The target was a thioredoxin domain-containing protein from Dikarya.

Target sequence: MPLIEKSYPAIMSAIKGSSLPKTSFLVFYSSIVDGKMWCPDCVDVEPSVREAFDGAEKPEAMLFYVGKKEEWRTPENVARVDWNVRGIPTVIKLEEGKETARVTETEILDKGKWQAFLKN

Starting minibinder sequence: NIEELMKREHARQFNQALRELKADLERLKRRPTAKAAQDLVDYIEGIMEYLERLPVSPRDRRYFERELRRYRREARRILRRARRREGHHHHHQ

In silico complex, binder last:
Amino acid sequence: MPLIEKSYPAIMSAIKGSSLPKTSFLVFYSSIVDGKMWCPDCVDVEPSVREAFDGAEKPEAMLFYVGKKEEWRTPENVARVDWNVRGIPTVIKLEEGKETARVTETEILDKGKWQAFLKN
Amino acid sequence: NIEELMKREHARQFNQALRELKADLERLKRRPTAKAAQDLVDYIEGIMEYLERLPVSPRDRRYFERELRRYRREARRILRRARRREGHHHHHQ
């Protein structure tokens, strides 16, 4: 399946009441400003994340852009409130809609840690 | 003002959800099974529930509630028709 952005209400509805695959992922990125994500760490991990999730027979993942810098900095940002996301990029692993693991930039860029996180 | 910024961002997210939902409904119309229609009704109801929790302006709230109810009505119509077609095979208990 292509890795594409979903609106946050759609993500939350899918997690709460919809059928999800047993294993799915949630990707938190900075929003795109002037053609690229404003957070350089998000830019750095993007190839690895795309490789893992974008394409046929890849695990199900939902992508959310957390906002511009000002929106991200507010403590009321939905990613902070609902998921306790403290930094971006963050990838969260869901089992039956519940978080079982998360990784940030340094783990994503560490091939061994990234592959271990992606494994069932 | 941060509160107003967040209300605008929330509204942007719900407008995007409505656009996604329009596409979902068009896909359902092309293959209108009872399961797909029921799944879409449940999905819309999840979005409506989330709207109750998220700050938006009163004007935006009225708009989103109206639009979500409209999409739900249409998905429910499709569901009823699909159930009648599929119910001809008689699986009651």
């Amino acid at each position: 399946m292509p890795l594409i952005e979903k609106s946050y209400p759609a993500i939350m509805s899918a997690i709460k009441g919809s059928s999800l695959p047993k294993t799915s992922f949630l990707v938190f990125y900075s929003s795109i400003v002037d053609g690229k994500m404003w957070c350089p760490d998000c830019v750095d991990v993007e190839p690895s994340v795309r490789e893992a999730f974008d394409g046929a027979e890849k695990p199900e993942a939902m992508l959310f852009y957390v906002g511009k810098k000002e929106e991200w900095r507010t403590p009321e940002n939905v990613a902070r409130v609902d998921w306790n996301v403290r930094g971006i990029p963050t990838v969260i692993k869901l089992e039956e809609g519940k978080e079982t693991a998360r990784v940030t930039e340094t783990e994503i860029l560490d091939k061994g840690k990234w592959q271990a996180f992606l494994k069932n | 003002n941060i509160e107003e910024l967040m209300k605008r961002e929330h509204a942007r997210q719900f407008n995007q959800a409505l656009r996604e939902l329009k596409a979902d409904l068009e896909r359902l119309k092309r293959r209108p099974t009872a399961k797909a229609a029921q799944d879409l009704v449940d999905y819309i109801e999840g979005i409506m529930e989330y709207l109750e929790r998220l700050p938006v302006s009163p004007r935006d709230r009225r708009y989103f509630e109206r639009e979500l109810r409209r999409y739900r009505r249409e998905a429910r119509r499709i569901l009823r028709r699909a159930r009648r077609r599929e119910g001809h095979h008689h699986h009651h208990q």

All structures and binding outcomes described here were predicted by computation, and none was measured in an assay.

The mutant E9D/F14M/D42M/Y43W underperformed the starting sequence in silico. W43 kept a backbone hydrogen bond to target S13 and still lay against A10, but gave up the tyrosine's packing on S13 and A14. The shorter D9 stopped packing on target E71 while leaving a negative charge beside it. M14 still met target P9, and M42 only grazed the surface. Poorer packing may explain the loss, and the starting design remained the parent sequence.

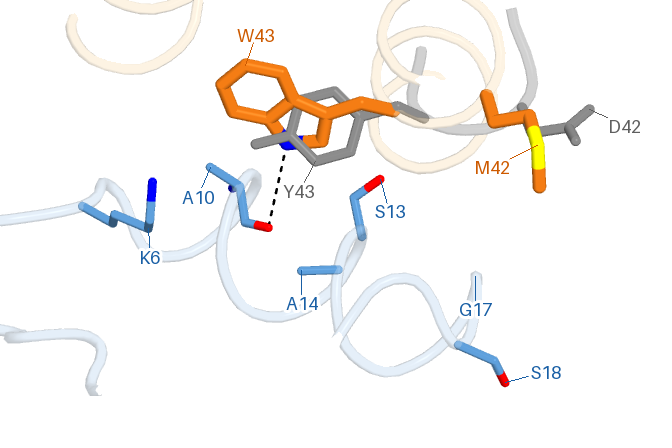
Y43W and D42M near target A10, S13 and A14, with old side chains in gray, new ones in orange and target residues in blue. In every panel, a dashed line is a polar contact in that particular model; a bond that most other predictions lack is treated as absent in the text.

E9R/H10F/Q16R/E49R was expected to reduce affinity sharply. Several new contacts looked favorable: R9 replaced a like-charge pairing with a salt bridge to target E71, F10 packed on target V78, and R16 paired with target E5. R49, however, lost the glutamate's salt bridge to target K16 and found no other partner. That charge reversal may have outweighed the gains, although it was not tested alone.

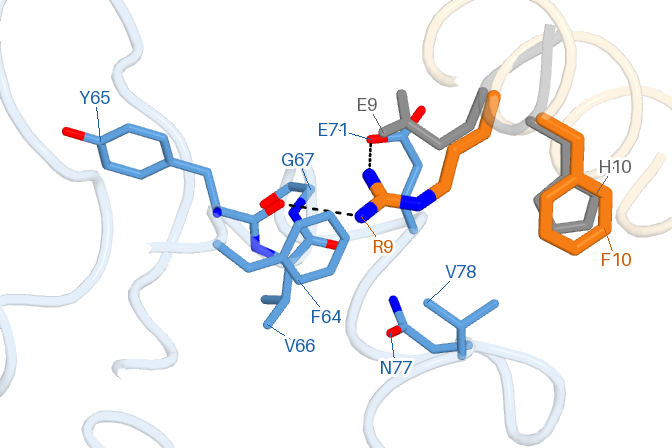
E9R and H10F near target Y65, E71 and V78.

E9D/E49W also underperformed by a wide margin in silico, and no reliable binding mode emerged. In the parent sequence, E9 lay against target E71 and E49 paired with target K16. Tryptophan could not supply that salt bridge, which again suggested a role for the acid at position 49.

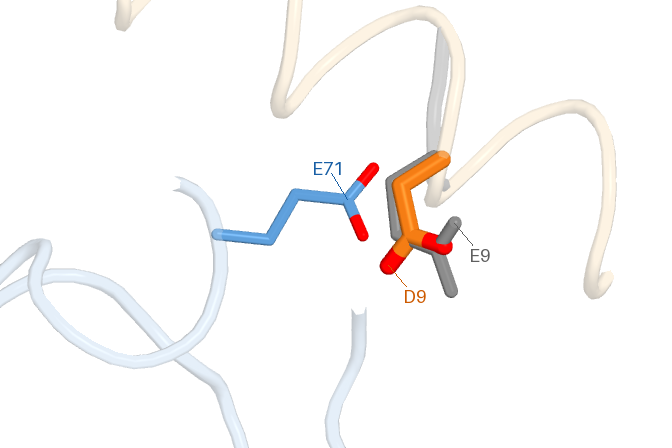
E9D beside target E71.

A large drop in affinity was predicted for E20D/I47E, whose placement on the target was uncertain. Binder E20 had hydrogen-bonded to both the backbone and side chain of target S7, and aspartate might have fallen short. Binder I47 had rested on the nonpolar ring of target P9, a poor neighbor for a carboxylate.

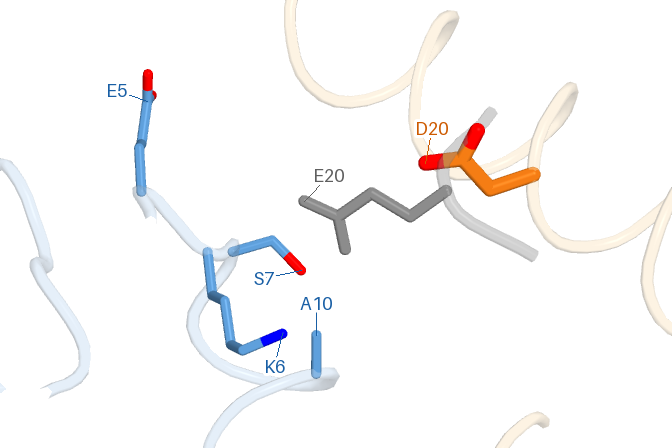
E20D near target K6 and S7.

The mutant I2Q/E9K/Q16N/A17R fell far below the parent sequence in silico and could not be placed with confidence. The swaps altered residues that had touched target T74, E71, E5, S7 and P9. Arginine may have crowded P9, where the small A17 had fitted, but the four effects could not be separated.

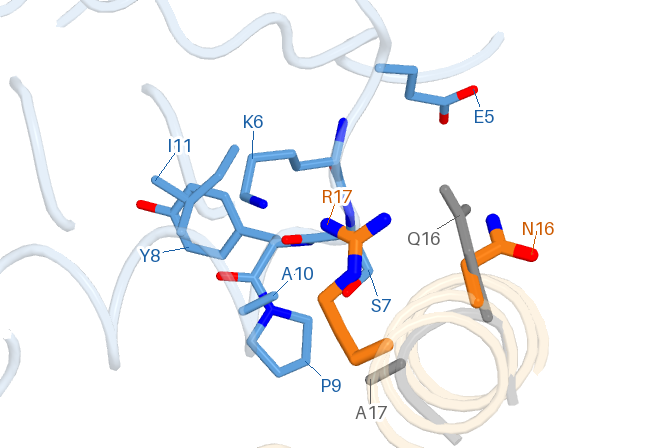
A17R and Q16N, overlaid on the parent's pose, near target E5, S7 and P9.

I2T/D42S left predicted affinity essentially unchanged. Threonine packed on target T74 as isoleucine had, and S42, like the aspartate, only brushed target S13. Binder R53 gained a salt bridge to target D82 without evident benefit. The swaps were not kept.

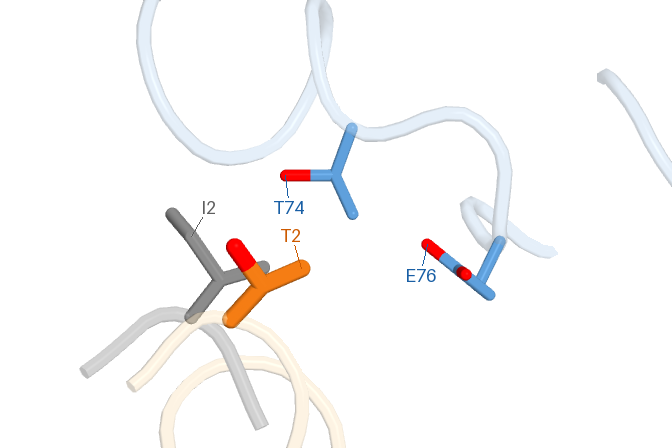
I2T beside target T74 and E76.

M6Q/Q16M/Y43K/I47L was expected to reduce affinity greatly, and the model gave no dependable complex. Lysine removed the aromatic ring that had covered target A10, S13 and A14, while leucine changed the shape of the side chain facing target P9. Disturbing these neighboring contacts together was a plausible cause, though the swaps at positions 6 and 16 could have contributed.

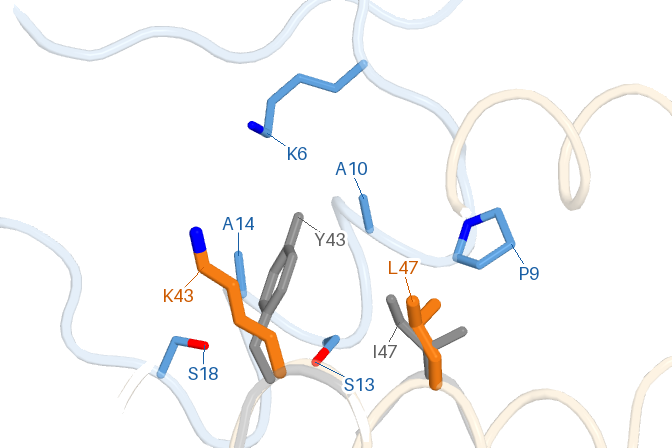
Y43K and I47L, overlaid on the parent's pose, near target P9, A10, S13 and A14.

The single swap H88I performed about as well as the parent sequence in silico and was set aside. Neither side chain at this position in the binder's third helix made a lasting contact with the target.

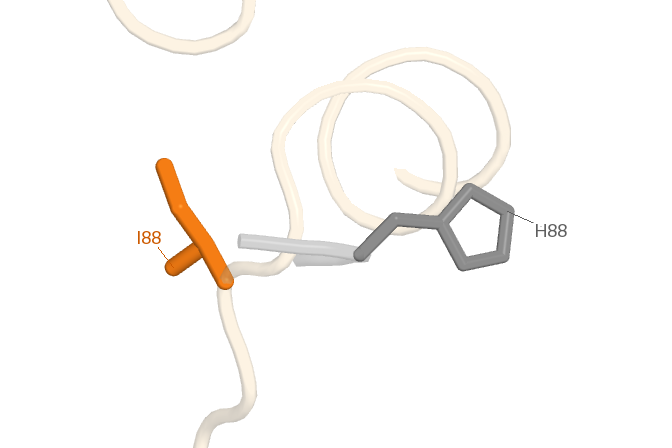
H88I, with the parent binder overlaid on the new pose and no target residue close enough to draw.

M6F was expected to reduce affinity. The phenyl ring reached beyond the methionine's partner, target T74, to E76 and N77, but binder I2 lost its own contact with T74. A rigid aromatic group may have suited this polar loop less well than a flexible chain, even though it touched more of it.

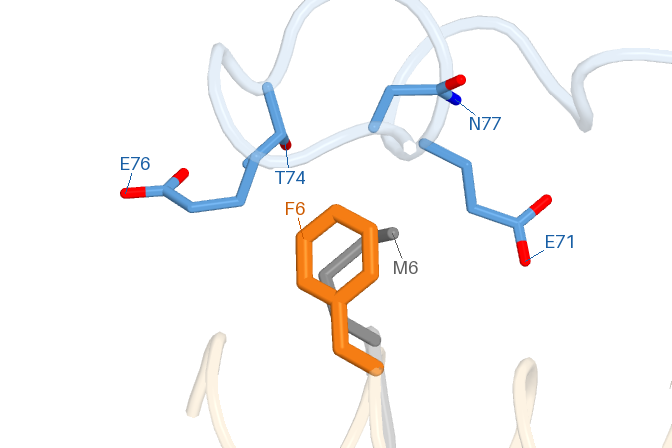
M6F against target T74, E76 and N77.

R30A/D42E outperformed the parent sequence in silico. Whereas D42 had scarcely reached the target, the longer glutamate formed a hydrogen bond to target S18. Position 30 made no stable contact before or after. The extra reach offered the simplest explanation, although an indirect effect of alanine was possible. This mutant became the parent sequence.

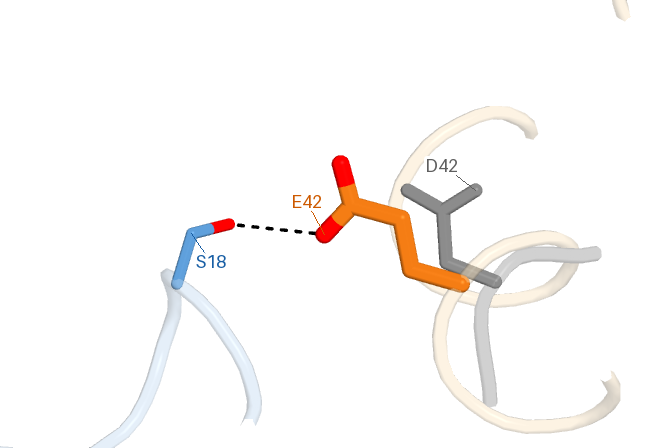
D42E beside target S18.

Y43H was expected to enhance affinity substantially. Histidine retained the packing on target A10 and the backbone hydrogen bond to S13, and added a hydrogen bond to that serine. Elsewhere, binder I47 gained contact with A10 and binder K35 bonded to target S19. The compact, polar ring probably allowed the second helix to sit more closely against these small residues. H43 was carried forward.

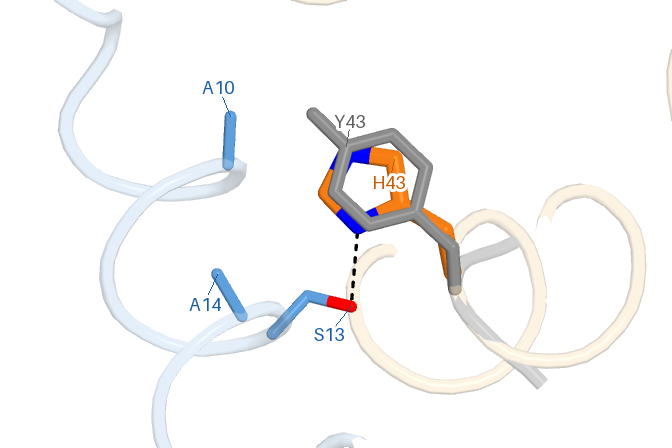
Y43H near target A10, S13 and A14.

Q16D/E42I/Y50D/R53K underperformed severely in silico, with no trustworthy binding geometry. Isoleucine could not reproduce the hydrogen bonds from E42 to target S18. D50 replaced a ring that had packed on target Y8, P9 and M12 and bonded to D82, and D16 put an acid near target E5. Any of these changes might have contributed.

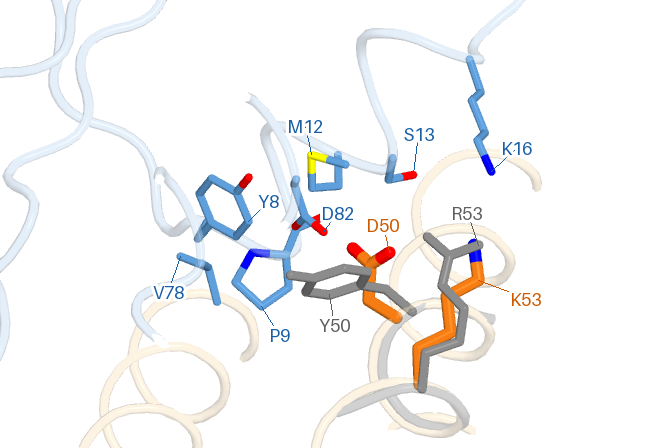
Y50D and R53K, overlaid on the parent's pose, near target Y8, P9, M12, K16 and D82.

Reduced affinity was predicted for M6Q/Q13D. Binder Q13 had hydrogen-bonded to the backbone of target Y8 and packed on Y8, P9 and F64, whereas the shorter aspartate, lacking an amide donor, kept only P9. Q6 lost contact with target T74, and binder L5 with target E70 and E71. Together, the swaps appeared to loosen the first helix.

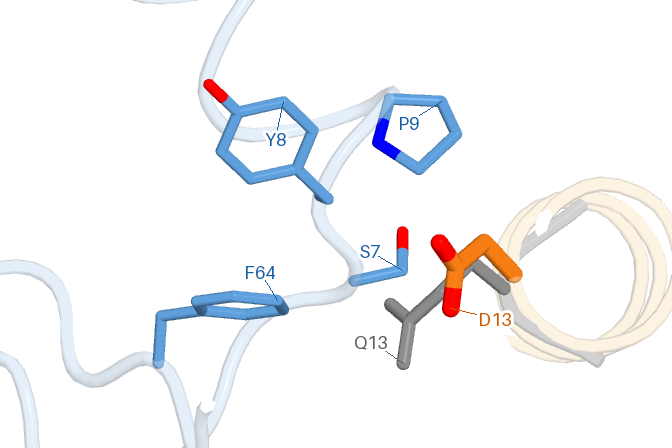
Q13D near target Y8, P9 and F64.

H43Q/L68M roughly matched the parent sequence in silico and was not adopted. Glutamine preserved the hydrogen bonding to target S13 and bonded to the backbone of A10, while position 68 stayed out of the interface. Position 43 thus seemed to favor a moderately sized hydrogen-bonding group, with no need for a ring.

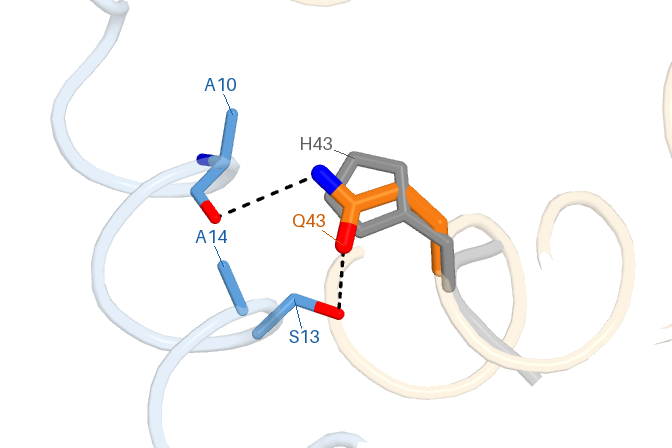
H43Q near target A10, S13 and A14.

A17V/E42K/I47V/Y50F was expected to reduce affinity considerably. V47 left target P9 and A10 for S13, K42 lost the bonds to target S18, and F50 kept its packing but lacked the hydroxyl that had bonded to target D82. V17 touched both P9 and S13. The binder shifted, and its Q13 lost the backbone bond to target Y8. Several modest changes in size, along with a charge reversal, may have upset the fit.

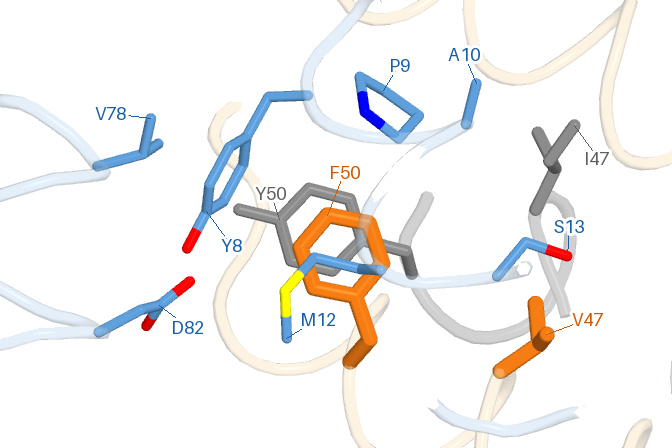
Y50F and I47V near target Y8, P9, A10, M12, S13 and D82.

I2V/Q16L/I44V/Y50E outperformed the parent sequence in silico. E50 gave up the tyrosine's contact with target Y8 and its bond to D82, but still packed on P9 and M12 and formed a salt bridge to K16, despite lying near the like charge of D82. L16 packed on target E5 as well as S7. V2 made only glancing contact, and V44 had no steady partner. The new ion pair and packing may have offset the losses, which included a bond from binder E42 to target S18. All four swaps were carried forward.

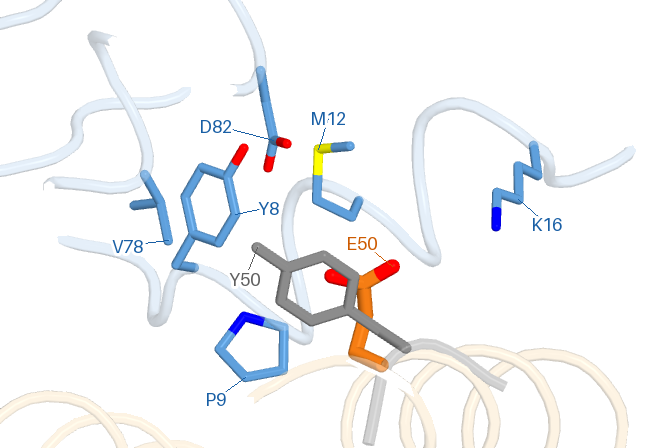
Y50E near target P9, M12, K16 and D82.

K35L had no appreciable effect on predicted affinity and was not retained. Leucine abolished the lysine's hydrogen bond to target S19, and binder D39 lost its bond to the same serine. These loop contacts therefore seemed to contribute little.

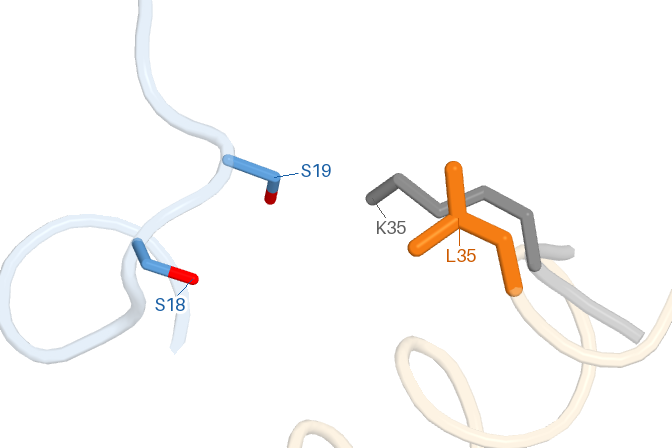
K35L near target S18 and S19.

The best design combined I2V/Q16L/R30A/D42E/Y43H/I44V/Y50E. It far outperformed the starting sequence in silico, with a confidently modeled interface.

Final sequence: NVEELMKREHARQFNLALRELKADLERLKARPTAKAAQDLVEHVEGIMEELERLPVSPRDRRYFERELRRYRREARRILRRARRREGHHHHHQ

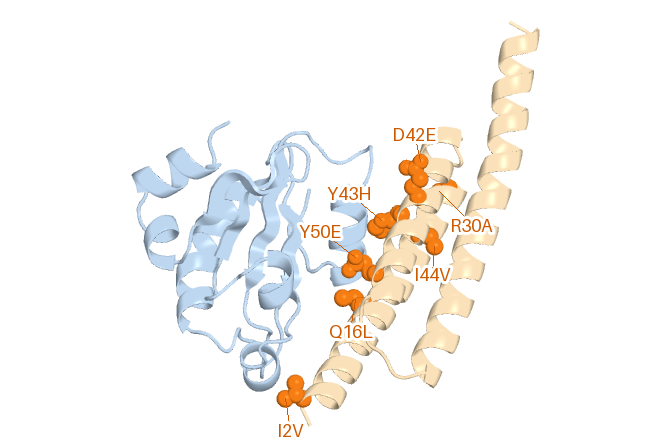
The final complex, with the target in pale blue, the binder in pale orange and side chains that differ from the start as orange spheres.

The predictions favored a binder that laid two helices against the target surface from S7 to K16. The clearest preference was at binder position 43, for histidine or glutamine able to hydrogen-bond to target S13. Around it, the favored design kept I47 on target P9 and A10, Q13 bonded to the backbone of Y8, and E20 bonded to S7. It also placed glutamates at positions 49 and 50 facing target K16, leucine at 16 against target E5 and S7, and methionine at 6 against the T74 loop. Glutamate at 42 accompanied a gain, though its bonding to target S18 did not persist. Positions 2, 35 and 88 tolerated the swaps tried.

The predictions disfavored phenylalanine at position 6. With less certainty, because the swaps came in groups, they also argued against tryptophan or lysine at 43, replacing I47, removing the acid at 49, and shortening residues 13, 20 or 50 to aspartate.